# Minibinder mutants against an AlpA family phage regulatory protein

Target, from Phyllobacteriaceae: MSIYHFLQTCQPRKEIKLEKAANDNEPTLVSLNDACRMTSMSRTMLNRYRAEGRFPIAVELGDRRVAFVRSEVMAWIRTKVQARAAA

Starting binder: SIDAFIDYLYENHGAELERKGVDYTVDMAYNRGDYRRIYRILARYLSGPDAVLERLRLVLAAQ

Computed backbone of the complex, before any changes:
Amino acid sequence: MSIYHFLQTCQPRKEIKLEKAANDNEPTLVSLNDACRMTSMSRTMLNRYRAEGRFPIAVELGDRRVAFVRSEVMAWIRTKVQARAAA
Amino acid sequence: SIDAFIDYLYENHGAELERKGVDYTVDMAYNRGDYRRIYRILARYLSGPDAVLERLRLVLAAQ
Repeated sequence: MSIYHFLQTCQPRKEIKLEKAANDNEPTLVSLNDACRMTSMSRTMLNRYRAEGRFPIAVELGDRRVAFVRSEVMAWIRTKVQARAAA
Repeated sequence: SIDAFIDYLYENHGAELERKGVDYTVDMAYNRGDYRRIYRILARYLSGPDAVLERLRLVLAAQ
């Protein structure tokens, strides 16, 4: 299954329940340092995962600046928790 | 090791590197093994860099 096909089939358009008790002041984008804090990963470990394609793709902000979508980082963490339970 | 130094650097000074706009520049220099460039960046942009620079020198001397 190609990545493109996967994205087309796994995107429920009608996900209306985006909000559940979310903090209104929570930023949509987080820095690489914030991502390290959220995941409890060191800087060098997180950057290695990024180079290996094992972490959500960064949003390029221009001028060699990157950020991450906060919900994508949280979903990635949730996937790791689920993988532990499946093992 | 240099990996341990980098992790120390961002844990203790990461916010300042972000404010100065050089945190990714340090990552790029590290990925190239360009430790002279890391030294120059830290010397120029960190406030009170002496302890950090001494630690880097010791790490590099131990390689």

All structures and effects on binding here are computational judgments from a model of the interface, not measurements.

## Contacts with target Arg43 and Arg64

The binder mutant p.Tyr10Ala/p.Thr25Asp is predicted to be beneficial relative to the start and becomes the working design. Ala10, in helix 1, rests against target Arg43 as the tyrosine does. In helix 2, Thr25 has no stable partner, whereas Asp25 forms a salt bridge with target Arg64. That charge pair plausibly explains the gain, though neither mutation is tested alone.

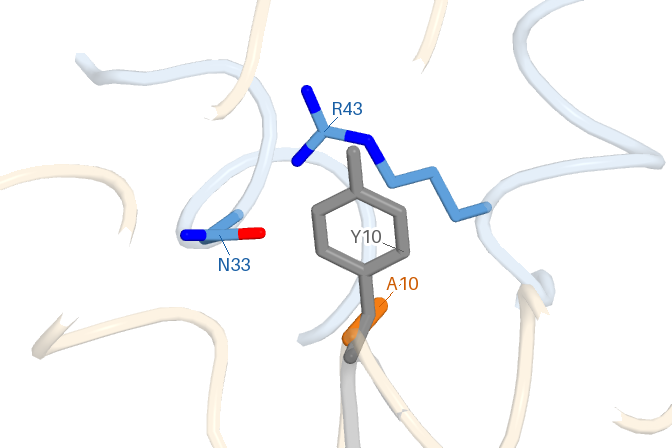
Binder p.Tyr10Ala near target Asn33 and Arg43, with the old side chain gray, the new one orange and target residues blue. In every panel, a dashed line is a polar contact in that particular model; some don't hold up in repeat predictions, and the text doesn't count them.

## The target helix from Arg43 to Ala51

With p.Met6 replacing isoleucine and Ile31 replacing asparagine (p.Ile6Met/p.Asn31Ile), the predicted gain is large, and both mutations join the working design. Met6 keeps the contact with target Thr44. Asn31 has no lasting contact, but Ile31 lies against target Asn47, Arg50 and Ala51, where it probably covers their nonpolar atoms.

The pose also shifts. The backbone of binder Gly21 now hydrogen-bonds to target Arg64, and binder Tyr24 to target Glu60. Binder Asp7 gives up packing against target Ser42 and bonding to the Arg43 and Thr44 backbone, while its own backbone gains a bond to Thr44. The credit cannot be divided between the mutations.

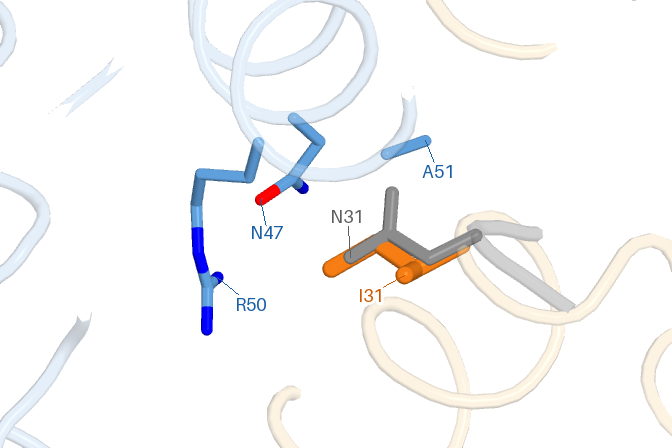
Binder p.Asn31Ile beside target Asn47, Arg50 and Ala51, with the old binder superposed on the new pose.

The mutant p.Asp7Leu/p.Gly21Glu/p.Asp27Leu/p.Ile31Trp is predicted to be strongly deleterious and is dropped. It cannot be placed reliably, so only the old contacts offer clues. The leucines cannot reproduce the side-chain bonds from Asp7 to target Thr44 or from Asp27 to target Arg43 and Asn47. Glu21 may also restrict the loop, and Trp31 may be too bulky.

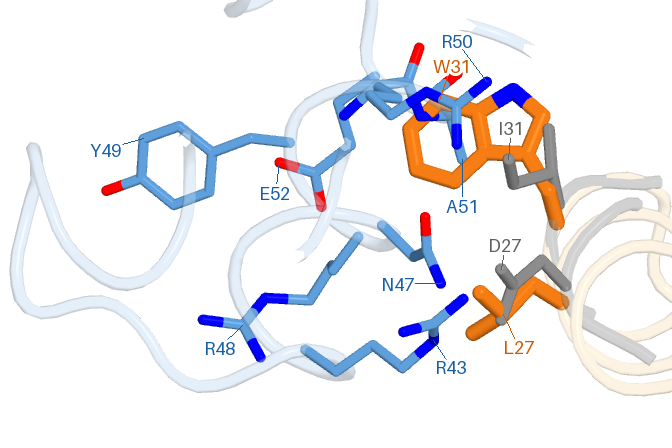
Binder p.Ile31Trp and p.Asp27Leu, overlaid on the earlier pose, near target Arg43 and Asn47 through Glu52.

A large predicted loss follows p.Tyr30Arg/p.Ile31Trp, leaving the working design unchanged. Tyr30 normally leans on target Asn47 and Arg48, next to the patch under Ile31. The mutant's pose is uncertain, but Arg30 could repel target Arg48, and an indole may not fit where the compact isoleucine sits.

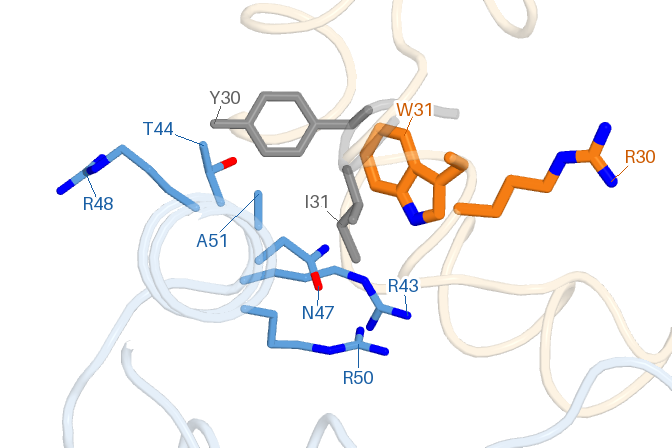
Binder p.Tyr30Arg/p.Ile31Trp on the earlier pose, facing target Asn47, Arg48, Arg50 and Ala51.

The pair p.Asp3Leu/p.Glu18Lys is predicted to diminish binding sharply and is not kept. Asp3 touches target Thr44 and forms a salt bridge with Arg48, while Leu3 merely rests against Arg48. Glu18 hydrogen-bonds to target Asn33, which Lys18 only grazes. Binder Met6 and the Asp7 backbone also lose contacts with target Thr44, and binder Tyr30 leaves target Arg48, suggesting a wider loosening along this helix.

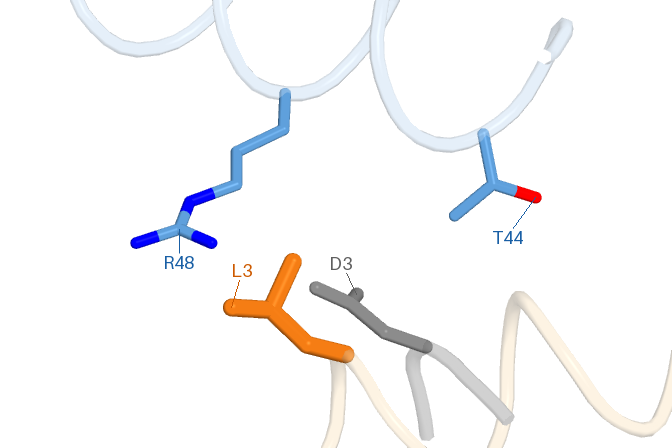
Binder p.Asp3Leu with target Thr44 and Arg48.

The mutant p.Tyr30Trp/p.Ile31Met is predicted to be very harmful and is set aside. No dependable structure shows what becomes of the packing against target Asn47, Arg48, Ar50 and Ala51. Since position 30 stays aromatic and position 31 hydrophobic, shape may matter here as well as chemical class.

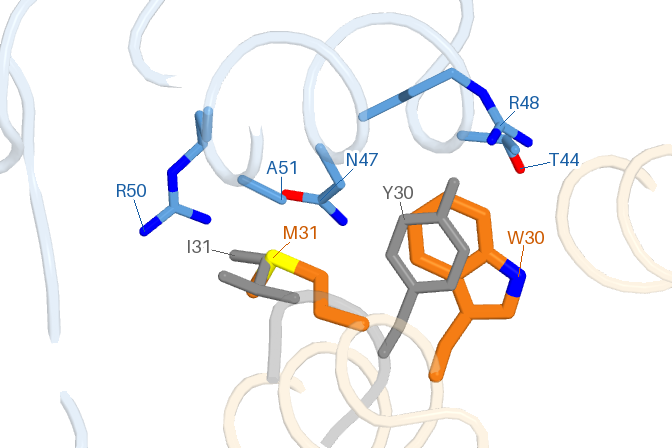
Binder p.Tyr30Trp/p.Ile31Met beside target Thr44, Asn47, Arg48, Arg50 and Ala51.

## The target strands and the Arg64 loop

For p.Tyr24Asp/p.Ile31Met the prediction is a large loss, so the working design stands. Tyr24 hydrogen-bonds to target Glu60 and lays its ring against Arg64 and Val66. Asp24 instead pairs with target Arg43 and bonds to the Val66 backbone. Binder Gly21 loses its bond to target Arg64, and binder Tyr30 trades target Arg48 for Thr44. Met31 retains the isoleucine's partners, which makes the missing ring the likelier cause without clearing the methionine.

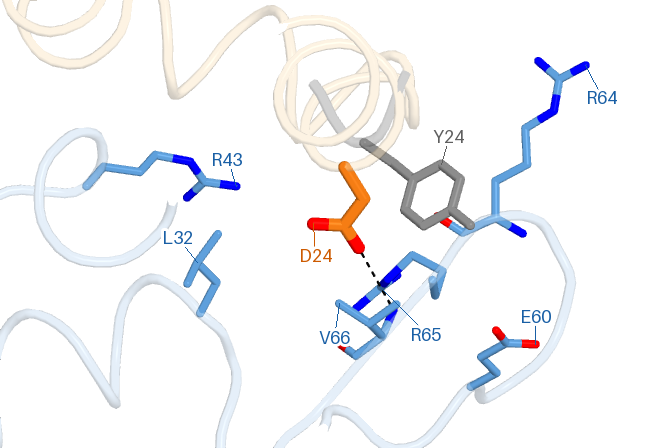
Binder p.Tyr24Asp among target Leu32, Arg43, Glu60, Arg64, Arg65 and Val66.

Combining p.Tyr24Glu/p.Tyr30Gln is predicted to be highly deleterious, and neither is retained. The model does not settle on a placement. The mutations remove rings that cover target Arg64 and Val66 at one site and Asn47 and Arg48 at the other, and flexible polar chains probably replace them poorly. Glu24 might also repel target Glu60.

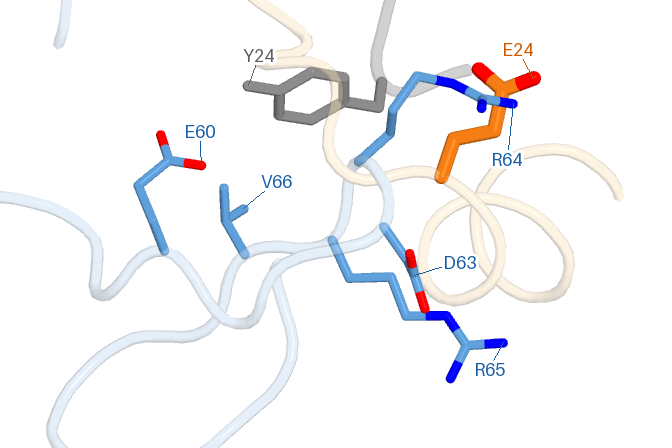
Binder p.Tyr24Glu, superposed on the earlier pose, near target Glu60 and Asp63 through Val66.

The mutant p.Glu18Lys/p.Tyr24Met is predicted to diminish binding greatly and is discarded. Its contacts are uncertain. Methionine is hydrophobic, but it lacks the tyrosine's flat face for target Arg64 and Val66 and its hydroxyl for Glu60. Lys18 replaces the partner of target Asn33 with a positive charge, possibly unwelcome near an arginine-rich surface.

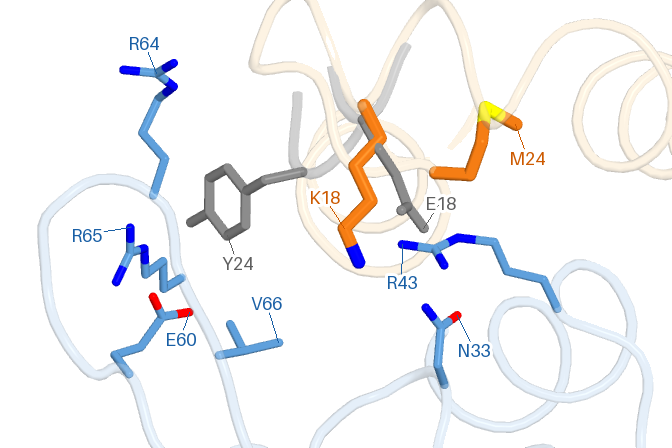
Binder p.Glu18Lys/p.Tyr24Met on the earlier pose, with target Asn33, Glu60, Arg64 and Val66.

A steep predicted loss also rules out p.Gly21Trp/p.Asp23Gln. In the working design, the Gly21 backbone bonds to target Arg64 and Asp23 forms a salt bridge with target Arg43. Glycine allows loop conformations that tryptophan resists, and glutamine removes the charge. Without a trustworthy pose, their contributions remain unresolved.

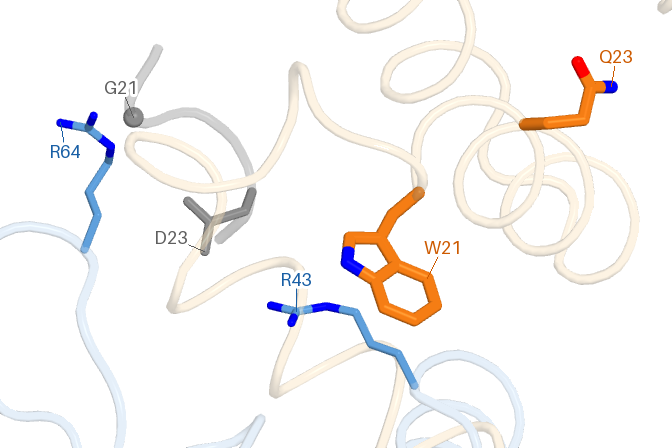
Binder p.Gly21Trp/p.Asp23Gln, overlaid on the earlier pose, beside target Arg43 and Arg64.

## Around target Asn47, Arg43 and Asn33

The mutant p.Asp3Thr/p.Asp27Ala/p.Tyr30Glu/p.Ile31Lys is predicted to be severely harmful and is not adopted. It removes the acids that pair with target Arg48 and Arg43 and puts charges at two packing positions, with Lys31 potentially close to target Arg50. Any of these could matter, and no reliable complex emerges to distinguish them.

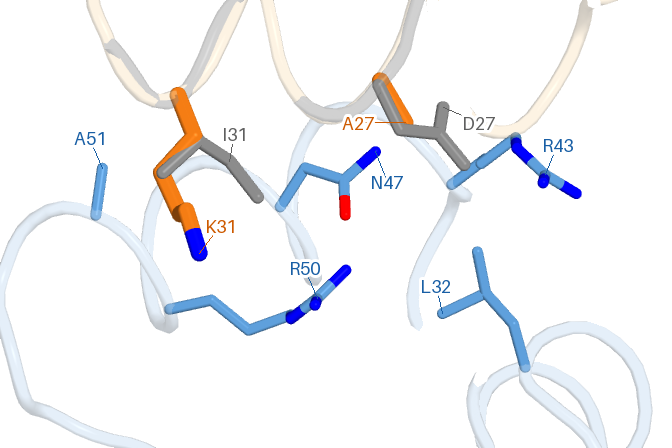
Binder p.Asp27Ala and p.Ile31Lys on the earlier pose, near target Leu32, Arg43, Asn47, Arg50 and Ala51.

With p.Met6Tyr/p.Tyr30Phe, binding is predicted to diminish markedly, and the working design stays. Tyr6 keeps the methionine's contact with target Thr44, reaches Arg43 and hydrogen-bonds to Asn47. Phe30 adds target Thr44 to the tyrosine's partners. However, binder Asp27 loses both its bond and its packing with target Asn47, and binder Glu18 lets go of target Asn33. Tyr6 may be displacing Asp27, in which case the new contacts cost a more valuable one.

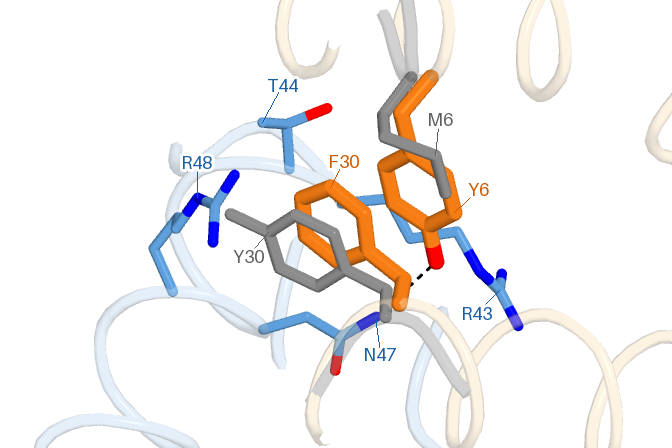
Binder p.Met6Tyr/p.Tyr30Phe against target Arg43, Thr44, Asn47 and Arg48.

The pair p.Glu18Tyr/p.Gly21Gln gives a large predicted loss and is left behind. The original residues hydrogen-bond to target Asn33 and Arg64, respectively, while the mutant's position is too uncertain to read. Like the earlier mutants lacking Gly21, it is consistent with a loop that needs glycine, although each carries other mutations too.

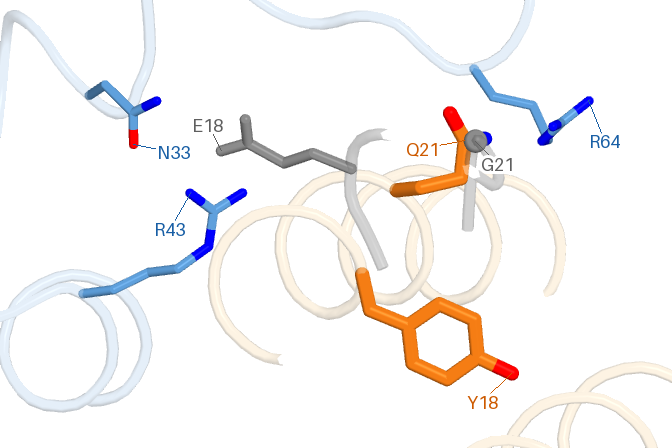
Binder p.Glu18Tyr/p.Gly21Gln, superposed on the earlier pose, with target Asn33, Arg43 and Arg64.

The mutant p.Tyr24Val/p.Asp27Pro is predicted to be strongly deleterious and is rejected. It yields no credible pose. Valine is probably too short to cover target Arg64 and Val66 as Tyr24 does. Proline removes the carboxylate that engages target Arg43 and Asn47 and, lacking a backbone amide hydrogen, may distort binder helix 2.

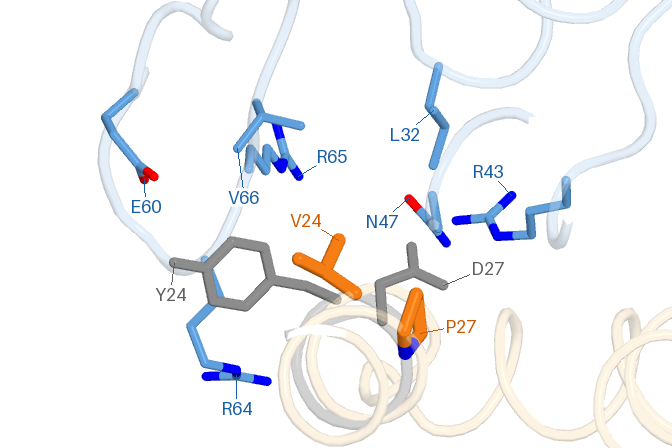
Binder p.Tyr24Val/p.Asp27Pro on the earlier pose, near target Arg43, Asn47, Glu60, Arg64 and Val66.

Binding is predicted to diminish substantially with p.Asp3Lys/p.Asp27Asn, which is not carried forward. Asp3 and Asp27 form salt bridges with target Arg48 and Arg43. Lysine reverses one charge, and asparagine neutralizes the other with little change in size. The mutant's geometry is unresolved, but lost charge complementarity is a reasonable inference.

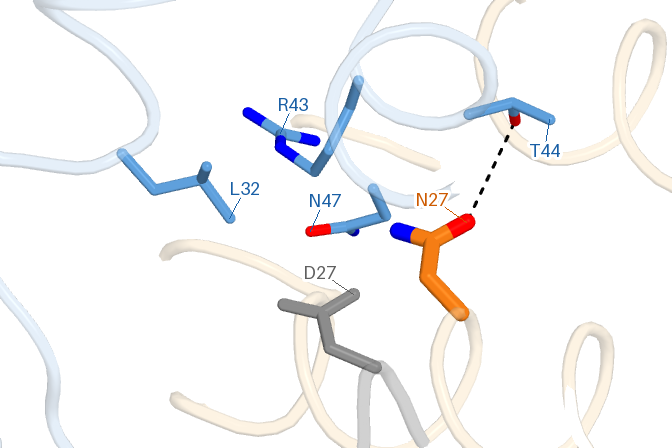
Binder p.Asp27Asn with target Leu32, Arg43, Thr44 and Asn47.

The mutant p.Ala10Trp/p.Glu18Gly/p.Asp23Thr/p.Tyr30Phe is predicted to boost binding and becomes the working design. Ala10 has no consistent contact in the shifted pose, whereas Trp10 lies against target Arg43, where an indole could offer a cation–π interaction. Phe30 keeps target Asn47 and Arg48 and adds Thr44. Meanwhile, Gly18 gives up the bond to target Asn33, Thr23 only brushes target Arg43 in place of a salt bridge, and binder Tyr24 loses its bond to target Glu60.

The added packing may outweigh these polar losses, though no mutation is isolated. Phe30 has the same partners in p.Met6Tyr/p.Tyr30Phe, so the opposite outcomes probably depend on the accompanying mutations.

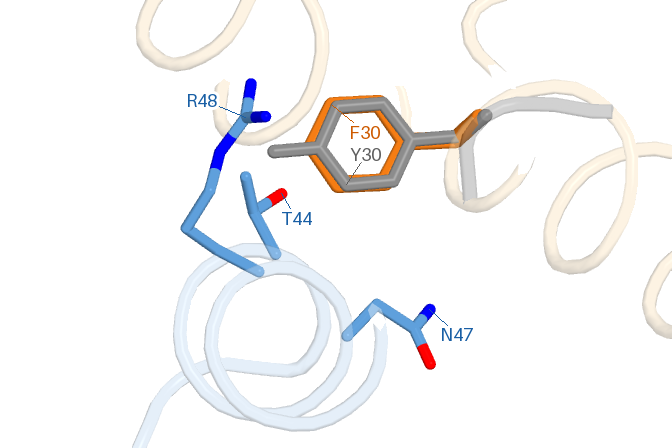
Binder p.Tyr30Phe beside target Thr44, Asn47 and Arg48.

## The whole interface

The best design overall carries p.Ile6Met/p.Tyr10Trp/p.Glu18Gly/p.Asp23Thr/p.Thr25Asp/p.Tyr30Phe/p.Asn31Ile. It shows a large predicted gain over the start, and its interface is modelled with confidence.

Final binder: SIDAFMDYLWENHGAELGRKGVTYDVDMAFIRGDYRRIYRILARYLSGPDAVLERLRLVLAAQ

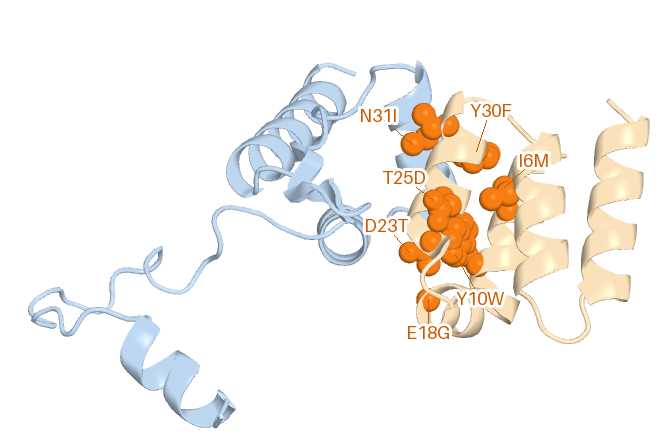
The final complex, with the target pale blue, the binder pale orange and side chains that differ from the start as orange spheres.

The predictions favor a binder that meets this target's arginines with both acids and rings. Binder Asp3, Asp25 and Asp27 pair with target Arg48, Arg64 and Arg43, respectively. Those same arginines receive aromatic packing from binder Phe30, Tyr24 and Trp10. Tyr24 also covers target Val66, and Phe30 covers target Thr44 and Asn47.

Medium-sized hydrophobic side chains fill out the helical face, with binder Met6 on target Thr44 and binder Ile31 on target Asn47, Arg50 and Ala51. Hydrogen bonds run from binder Asp7 to target Ser42 and Thr44, from binder Asp27 to target Asn47, and from the binder Gly21 backbone to target Arg64. The acids at binder positions 18 and 23 appear dispensable, at least alongside Trp10 and Phe30.

In the binder, the predictions disfavor removing the acids at 3 and 27, losing the rings at 24 and 30, replacing Gly21 or Ile31, and crowding Asp27 with a tyrosine at 6. Every mutant combines mutations, so these preferences are inferred from patterns across the series.